The target was a DUF306 domain-containing protein from Acinetobacter.

Target sequence: MLKHWIISTGLISCLTITGCAATTSAPTASVAKVTSSASSQSQQPTLLYQQHWVATEINGFQVESSEKTPQIQFDSSSKRFSGSDGCNQIMGSFNTTDDHLSFGQIASTKMMCPDANSLTATQYQQALAKVTSYRASSQLLVLFDQNGQTLIAFKKADT

Starting binder sequence: QWEIVNFANMSPRERRRHRRRMIRIQIREIRRLIRKYLRTPPGSAEAERLLRRIIQLLMQMYNVLQ

This is the structural model for those sequences.
């Protein structure tokens, strides 16, 4: 009967439990799965281009919903954007590679607008000038500065 | 007519002038909203919306002033 040497294996079982500690740090594995919690539907270049985007936040402040809300659209064939800053029409060039996005010089009309619209428009254009990267999904576009700070958030325009 | 806008490359003097202009416009809008708020029935949905906008503009102006 080999039962007496089995008691000695109890100490080895403690060592195997120590190896189980490496497996028990597997709760971090569920955290690693949470890192993909966004489901990464980032077909980002495709989603960026053929959608009309309406601003919802600029520098962390909500934009009042109105007919004069800032909006942007990107044309992949010409590498040009167009839209409104909430007061004036704006257009220009853009460059994108992977998650990077930058805007060239912005051309703008020079209409006079109510103060609320002029404030939003200026804040919007100042934010565009700082953009270095983006993240796009089917419903949401977010633009970031070089420090990863959110500059502008957009929603997909309602059809 | 279209013109080129260059916020990225303003000189220090241009940045100061632009900041002062922005502050003046912010103050003017805040005054307008306060006047409208005082004419709006207390506790109404419109009064609450106006108050939120006033607070938001004050916070934005504070951030500009540093």
């Amino acid at each position: 009967m080999l039962k007496h040497w089995i008691i000695s294996t109890g100490l080895i079982s403690c060592l195997t439990i120590t190896g189980c500690a490496a497996t028990t740090s597997a709760p971090t594995a569920s955290v690693a799965k949470v890192t993909s919690s966004a489901s990464s539907q980032s077909q980002q270049p495709t989603l960026l281009y053929q959608q009309h985007w309406v601003a919802t936040e600029i520098n962390g402040f909500q934009v009042e919903s109105s007919e004069k809300t800032p909006q942007i659209q990107f044309d992949s064939s010409s590498k040009r954007f167009s839209g409104s800053d909430g007061c004036n029409q704006i257009m220009g060039s853009f460059n994108t590679t992977d998650d990077h996005l930058s805007f060239g010089q912005i051309a703008s009309t020079k209409m006079m607008c109510p103060d609320a619209n002029s404030l939003t428009a200026t804040q919007y254009q100042q934010a565009l000038a700082k953009v270095t990267s983006y993240r796009a999904s089917s419903q949401l576009l977010v633009l970031f500065d070089q420090n990863g700070q959110t500059l502008i958030a957009f929603k997909k325009a309602d059809t | 007519q279209w013109e080129i806008v260059n916020f990225a490359n303003m000189s220090p003097r241009e940045r100061r002038r632009h900041r002062r202009r922005m502050i003046r416009i912010q103050i003017r809008e805040i005054r307008r909203l306060i006047r409208k708020y005082l004419r709006t029935p207390p506790g109404s949905a419109e009064a609450e919306r106006l108050l939120r906008r006033i607070i938001q503009l004050l916070m934005q102006m504070y951030n500009v002033l540093q």

All structures and effects on binding described here were computed by structure prediction rather than measured.

## Step 1

Mutating binder arginine 28 to asparagine and arginine 49 to asparagine was predicted to weaken binding. Arg28, in the first helix, had formed a salt bridge with target Asp115, which the shorter, neutral asparagine scarcely reached. Position 49, in the second helix, lost only a marginal contact with target Glu64, and binder Arg52 formed a new salt bridge there. The lost Asp115 pairing was the likelier cause, though it was not tested alone. The starting design remained the template.

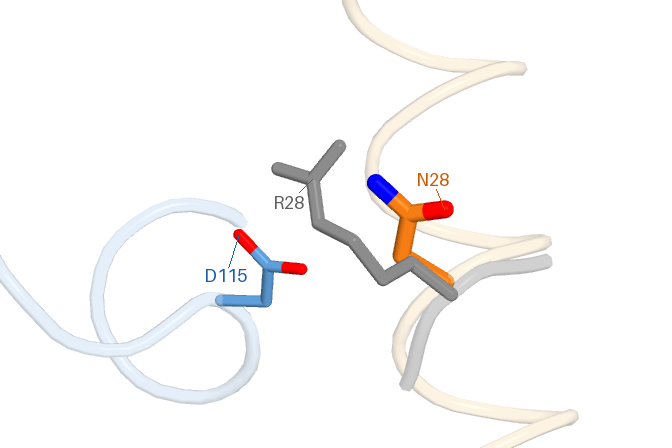
Arginine 28 to asparagine beside target Asp115, with the old side chain in gray, the new one in orange and target residues in blue. The close-ups each come from a single predicted structure, whose polar contacts are dashed; the description keeps to bonds found in a majority of the models.

## Step 2

Phenylalanine 7 to isoleucine, with isoleucine 25 to methionine, was predicted to be neutral. Binder loop position 7 kept target Gln125 and Gln126 but exchanged Thr122 for Ala129. In the first helix, position 25 moved from target Asp115 and Leu119 to Ser118. These exchanges may have balanced out, and neither mutation was kept.

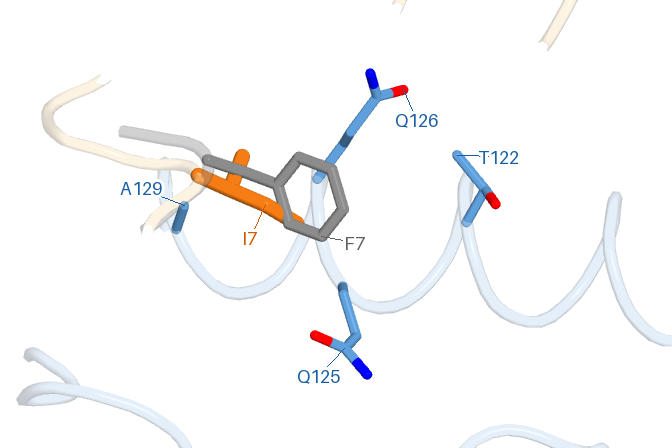
Phenylalanine 7 to isoleucine, with target Thr122, Gln125, Gln126 and Ala129.

## Step 3

Predicted affinity was essentially unchanged by isoleucine 4 to threonine and phenylalanine 7 to tyrosine. In the binder's strand, the smaller Thr4 retained target Gln105 but lost Ala107. Tyr7 lay against the same target helix residues as phenylalanine, with no new hydrogen bond from its hydroxyl. The template was unchanged.

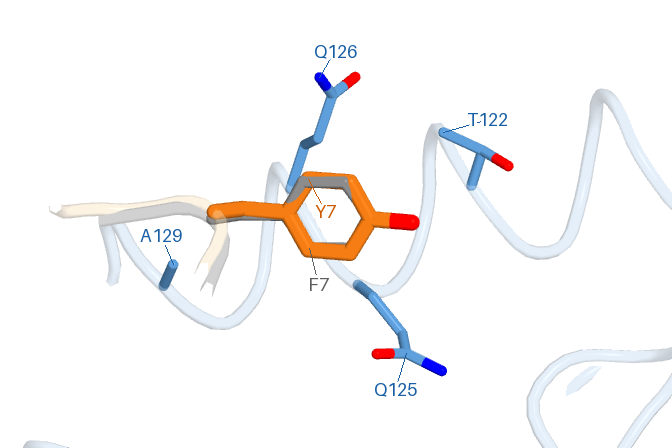
Phenylalanine 7 to tyrosine, with target Thr122, Gln125, Gln126 and Ala129.

## Step 4

Glutamate 29 to tyrosine gave what was expected to be a weaker binder and was discarded. This first-helix mutation removed a negative charge near target Asp115, and binder Arg32 gained a salt bridge to that aspartate. Both changes would ordinarily help. Tyr29 kept target Asp115 and Ala116 but lost Leu119, so the bulky ring may have fitted poorly, although the contacts did not settle this.

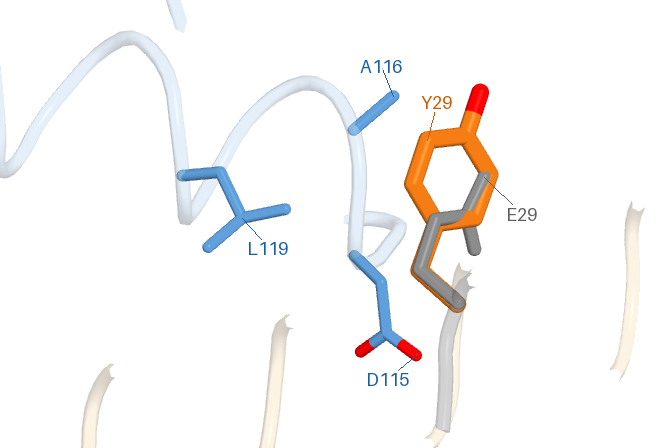
Glutamate 29 to tyrosine, with target Asp115, Ala116 and Leu119 and the old binder laid onto the new pose.

## Step 5

Arginine 53 to tyrosine was predicted to be deleterious and was not retained. Both side chains reached from the second helix to target Glu64, so the contacts did not explain the difference. A positive charge may simply suit this acidic loop better than an aromatic ring.

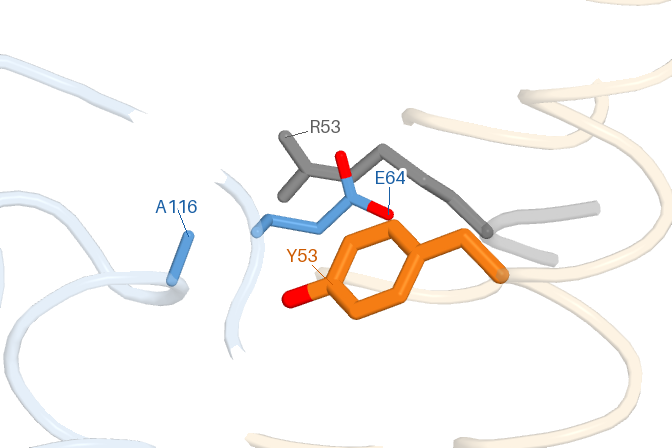
Arginine 53 to tyrosine, with target Glu64 and Ala116.

## Step 6

Histidine 18 to glutamine, combined with isoleucine 25 to methionine, was predicted to strengthen binding. In the first helix, Gln18 lost the histidine's hydrogen bond to target Gln126 and only grazed that residue and Thr122. Met25 maintained contact with target Asp115 and Leu119, while binder Arg28 settled against Asp115 and Glu29 no longer lay close to it. The flexible methionine may have allowed a better arrangement of charges, but similar shifts in step 2 had brought no net gain. Both mutations entered the template.

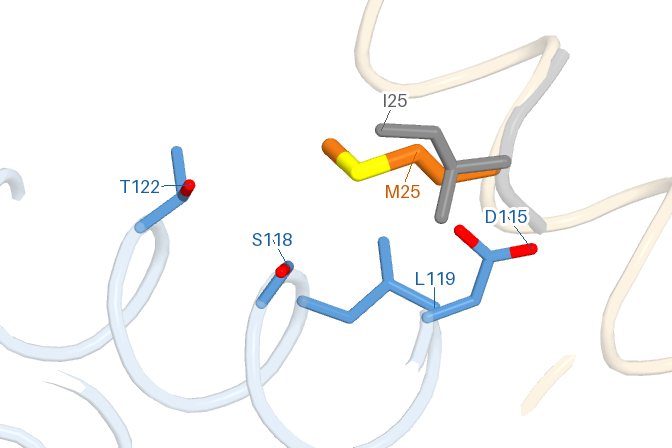
Isoleucine 25 to methionine, with target Asp115, Ser118, Leu119 and Thr122.

## Step 7

Glutamate 3 to glutamine had no appreciable predicted effect and was not adopted at this step. The strand residue lost its salt bridge to target Lys110 but still rested against that lysine and kept its backbone hydrogen bond to target Ser108. The charge therefore appeared dispensable.

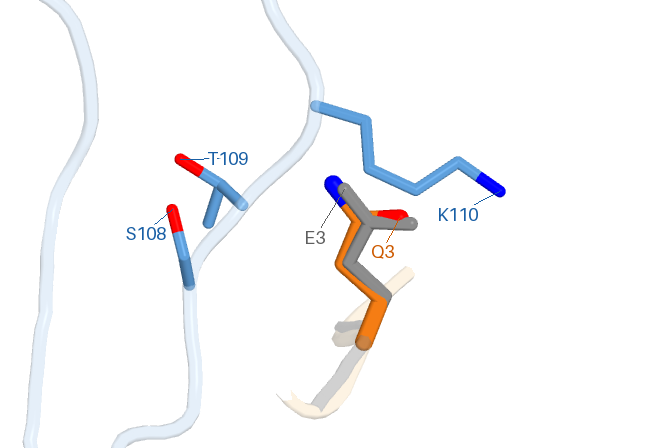
Glutamate 3 to glutamine, with target Ser108, Thr109 and Lys110.

## Step 8

With glutamate 3 to alanine, isoleucine 4 to tyrosine, alanine 8 to proline and glutamine 18 to lysine, predicted affinity decreased sharply. The variant could not be placed reliably on the target, so its contacts were uninterpretable. In the template, binder positions 3 and 4 lay along the target strand, while 8 and 18 only brushed a target helix. Disturbed strand pairing was one possible cause, and the set was discarded.

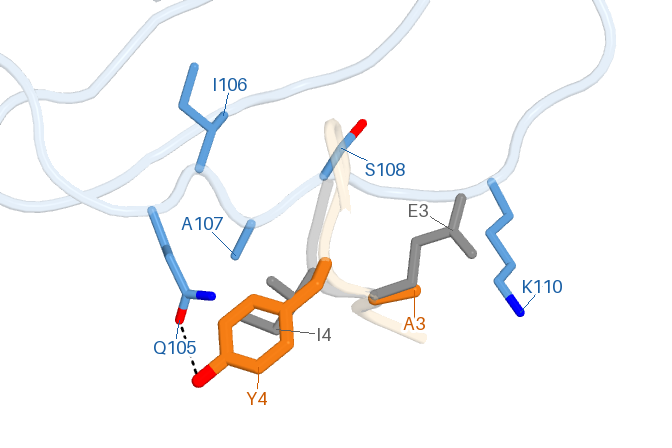
Glutamate 3 to alanine and isoleucine 4 to tyrosine, with target Gln105, Ile106, Ala107, Ser108 and Lys110.

## Step 9

Tryptophan 2 to isoleucine, with methionine 25 to valine, was predicted to weaken binding greatly. Just before the binder's strand, Trp2 had spanned target Gln89, Ile90 and Met91 as well as Ala107, Ser108 and Thr109. Isoleucine reached only the latter stretch. Val25 kept the methionine's partners, but binder Glu29 again approached the like charge of target Asp115, and Arg28 lay less closely against it. Either mutation could have contributed, and neither was kept.

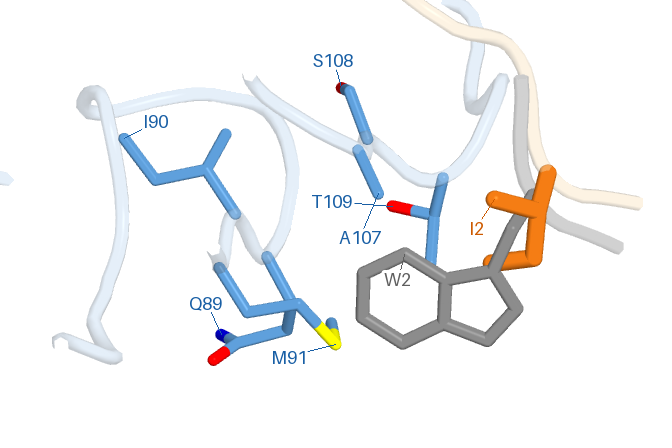
Tryptophan 2 to isoleucine, with target Gln89, Ile90, Met91, Ala107, Ser108 and Thr109.

## Step 10

Glutamine 26 to tyrosine was predicted to be beneficial. Tyr26, in the first helix, preserved the contact with target Leu119 and added a hydrogen bond to target Gln123, which binder Gln60 ceased to make. Binder Gln18 also came against target Thr122. A ring that covers leucine and carries a hydroxyl for glutamine probably suited this mixed surface. The variant became the template.

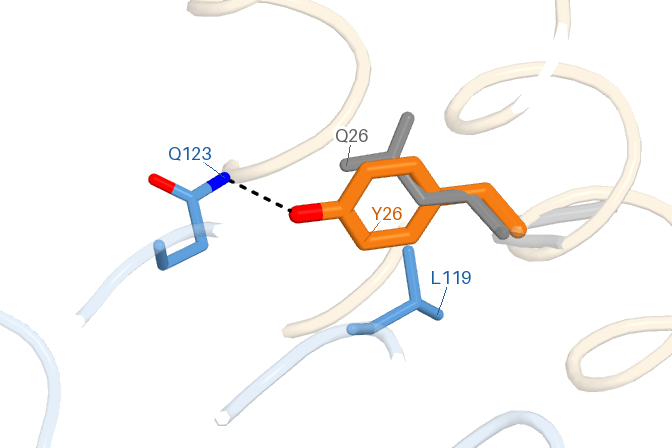
Glutamine 26 to tyrosine, with target Leu119 and Gln123.

## Step 11

Predicted affinity decreased with phenylalanine 7 to proline and methionine 25 to isoleucine. Pro7 kept target Gln125 and traded Gln126 for Ala129. Ile25 retained its partners, but binder Glu29 shifted from target Ala116 to Asp115 while Arg28 lost close packing there. The resemblance to step 9 suggested that a β-branched residue at 25 was unfavorable, without isolating it. The template stood.

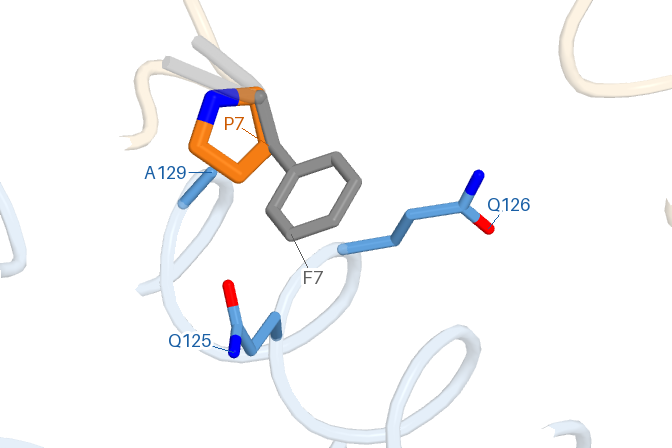
Phenylalanine 7 to proline, with target Gln125, Gln126 and Ala129.

## Step 12

The variant carrying methionine 22 to isoleucine and glutamine 66 to methionine was expected to be a weaker binder. Met22 had extended from the first helix to target Thr122 and Gln123, whereas isoleucine reached only Thr122, which binder Gln18 no longer lay against. Terminal position 66 made no lasting contact in either form, so the shorter reach at 22 was the more plausible cause. Both mutations were dropped.

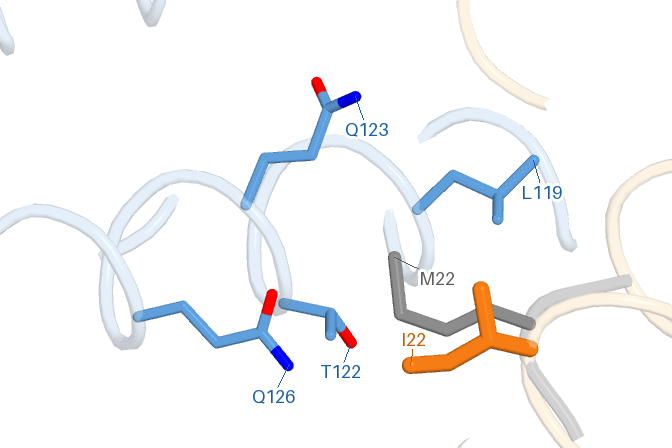
Methionine 22 to isoleucine, with target Leu119, Thr122, Gln123 and Gln126.

## Step 13

Tryptophan 2 to histidine was predicted to weaken binding and was set aside. The smaller ring held target Met91 and Ala107 through Thr109 but lost Gln89 and Ile90, and binder Gln18 lost target Thr122. Consistent with step 9, this single mutation suggested that the breadth of the indole ring mattered.

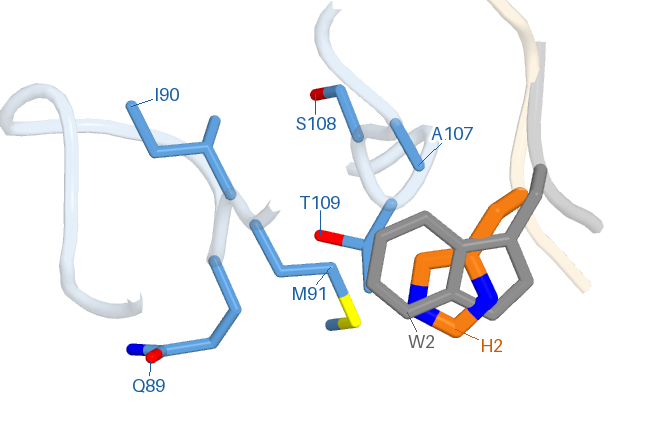
Tryptophan 2 to histidine, with target Gln89, Ile90, Met91, Ala107, Ser108 and Thr109.

## Step 14

Phenylalanine 7 to tyrosine and arginine 53 to lysine were together predicted to be neutral. Tyr7 matched the phenylalanine's contacts with target Gln125 and Gln126. Lys53 lost the salt bridge that Arg53 made with target Glu64 in this template. Considered with step 5, a nearby positive charge may have mattered more than direct pairing. Neither mutation was carried forward.

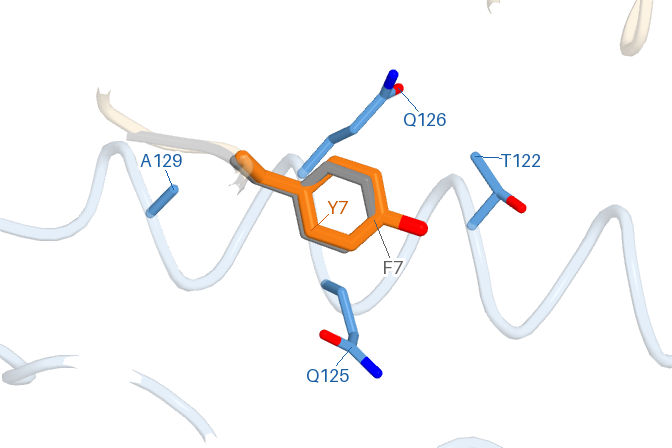
Phenylalanine 7 to tyrosine, with target Thr122, Gln125, Gln126 and Ala129.

## Step 15

On mutating glutamate 3 to glutamine, valine 5 to threonine, asparagine 6 to aspartate and phenylalanine 7 to proline, predicted affinity increased. Gln3 gave up the salt bridge to target Lys110 but lay more closely against Ser108. Thr5 kept the backbone hydrogen bond to target Ile106 and added a hydrogen bond to Gln125. Asp6 bonded to target Gln105, where asparagine had made no stable contact. Pro7 again met target Gln125 and Ala129, and binder Trp2 lost target Ile90.

The new polar contacts may have secured the strand and following loop, but no single mutation could be credited. All four joined the template.

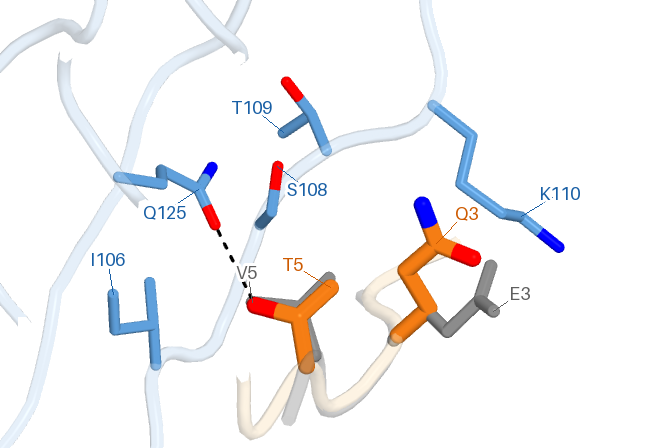
Glutamate 3 to glutamine and valine 5 to threonine, with target Ile106, Ser108, Thr109, Lys110 and Gln125.

## Step 16

Glutamine 3 to histidine, tyrosine 26 to glutamate, glutamine 56 to arginine and asparagine 63 to aspartate were jointly predicted to be strongly deleterious. No dependable binding arrangement emerged. The set removed the favorable Tyr26 and replaced second-helix Gln56, which had lain against target Phe61 and bonded to the Gln62 backbone. Charges beside the hydrophobic target residues Leu119 and Phe61 may have been costly, but the cause remained unresolved. The template was retained.

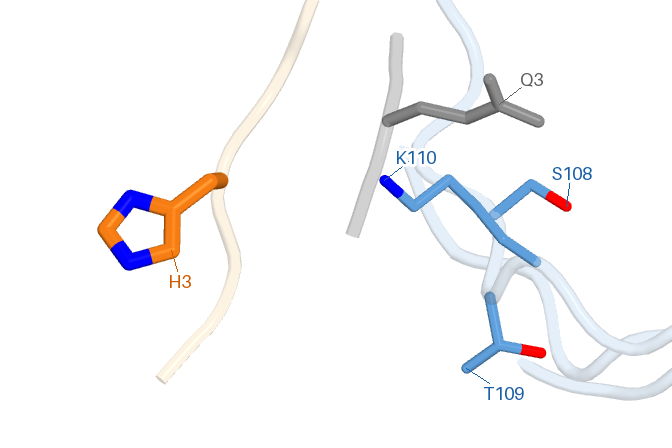
Glutamine 3 to histidine, with target Ser108, Thr109 and Lys110 and the variant laid onto the earlier design's pose.

## Step 17

Isoleucine 4 to valine, arginine 28 to alanine, glutamate 29 to leucine and glutamine 60 to leucine yielded what was expected to be a much weaker binder. Val4 lost target Ala107, and Ala28 lost the salt bridge to target Asp115. Leu29 and Leu60 merely preserved contacts with target Ala116 and Phe61, respectively. As in step 1, removal of Arg28 was a likely but unisolated contributor. None was kept.

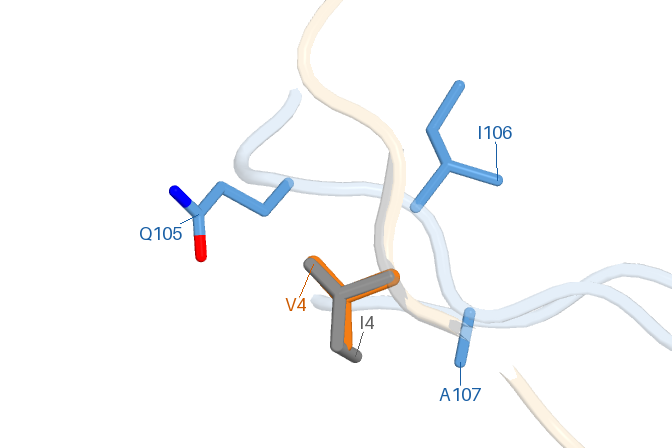
Isoleucine 4 to valine, with target Gln105, Ile106 and Ala107.

## Step 18

Glutamine 3 to tryptophan, with threonine 5 to isoleucine, left predicted binding about the same. Both backbone hydrogen bonds to the target strand survived. Trp3 stayed against target Lys110 but packed less against Ser108. Ile5 exchanged the Gln125 hydrogen bond for contact with target Ser108, and binder Pro7 gained target Ile106. Nonpolar contact may have offset the lost bond, and the template was unchanged.

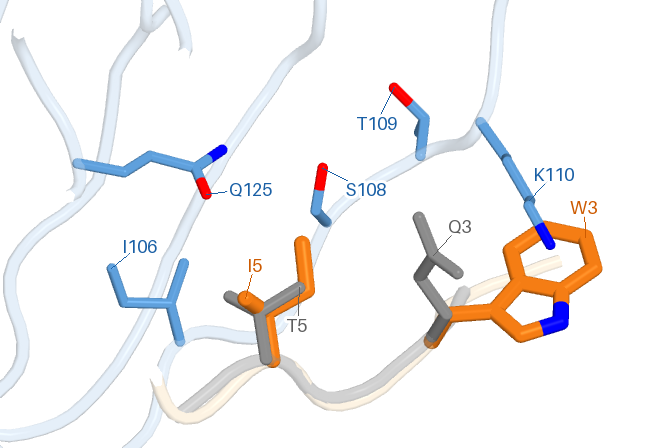
Glutamine 3 to tryptophan and threonine 5 to isoleucine, with target Ile106, Ser108, Thr109, Lys110 and Gln125.

## Final design and target preferences

The best design came from step 15 and carried Gln3, Thr5, Asp6, Pro7, Gln18, Met25 and Tyr26. Its interface was modelled with confidence, and it was predicted to bind far more strongly than the starting design.

Final binder sequence: QWQITDPANMSPRERRRQRRRMIRMYIREIRRLIRKYLRTPPGSAEAERLLRRIIQLLMQMYNVLQ

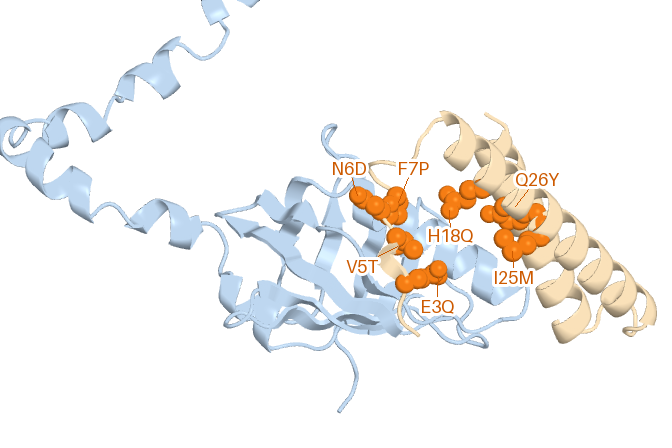
The final complex, with the target in pale blue, the binder in pale orange and side chains that differ from the start as orange spheres.

Along the target strand, the predictions favored backbone pairing of binder positions 3 and 5 with Ser108 and Ile106, with latitude in those side chains. They favored a broad tryptophan at 2 and, as a group, Gln3, Thr5, Asp6 and Pro7, which added hydrogen bonds to target Gln105 and Gln125.

Against the target helix bearing Asp115 and Leu119, they favored tyrosine at binder position 26. Evidence from combined mutations also supported flexible methionines at 22 and 25, glutamine at 18 and an arginine at 28 to pair with Asp115. In the second helix, they favored a positive residue at 53 near target Glu64 and Glu67, while binder Gln56, Met59 and Gln60 covered target Phe61.

The predictions argued against smaller side chains at 2 and tyrosine at 29 or 53. More tentatively, they disfavored β-branched residues at 22 or 25, loss of the charge at 28, and new charges facing target Leu119 or Phe61.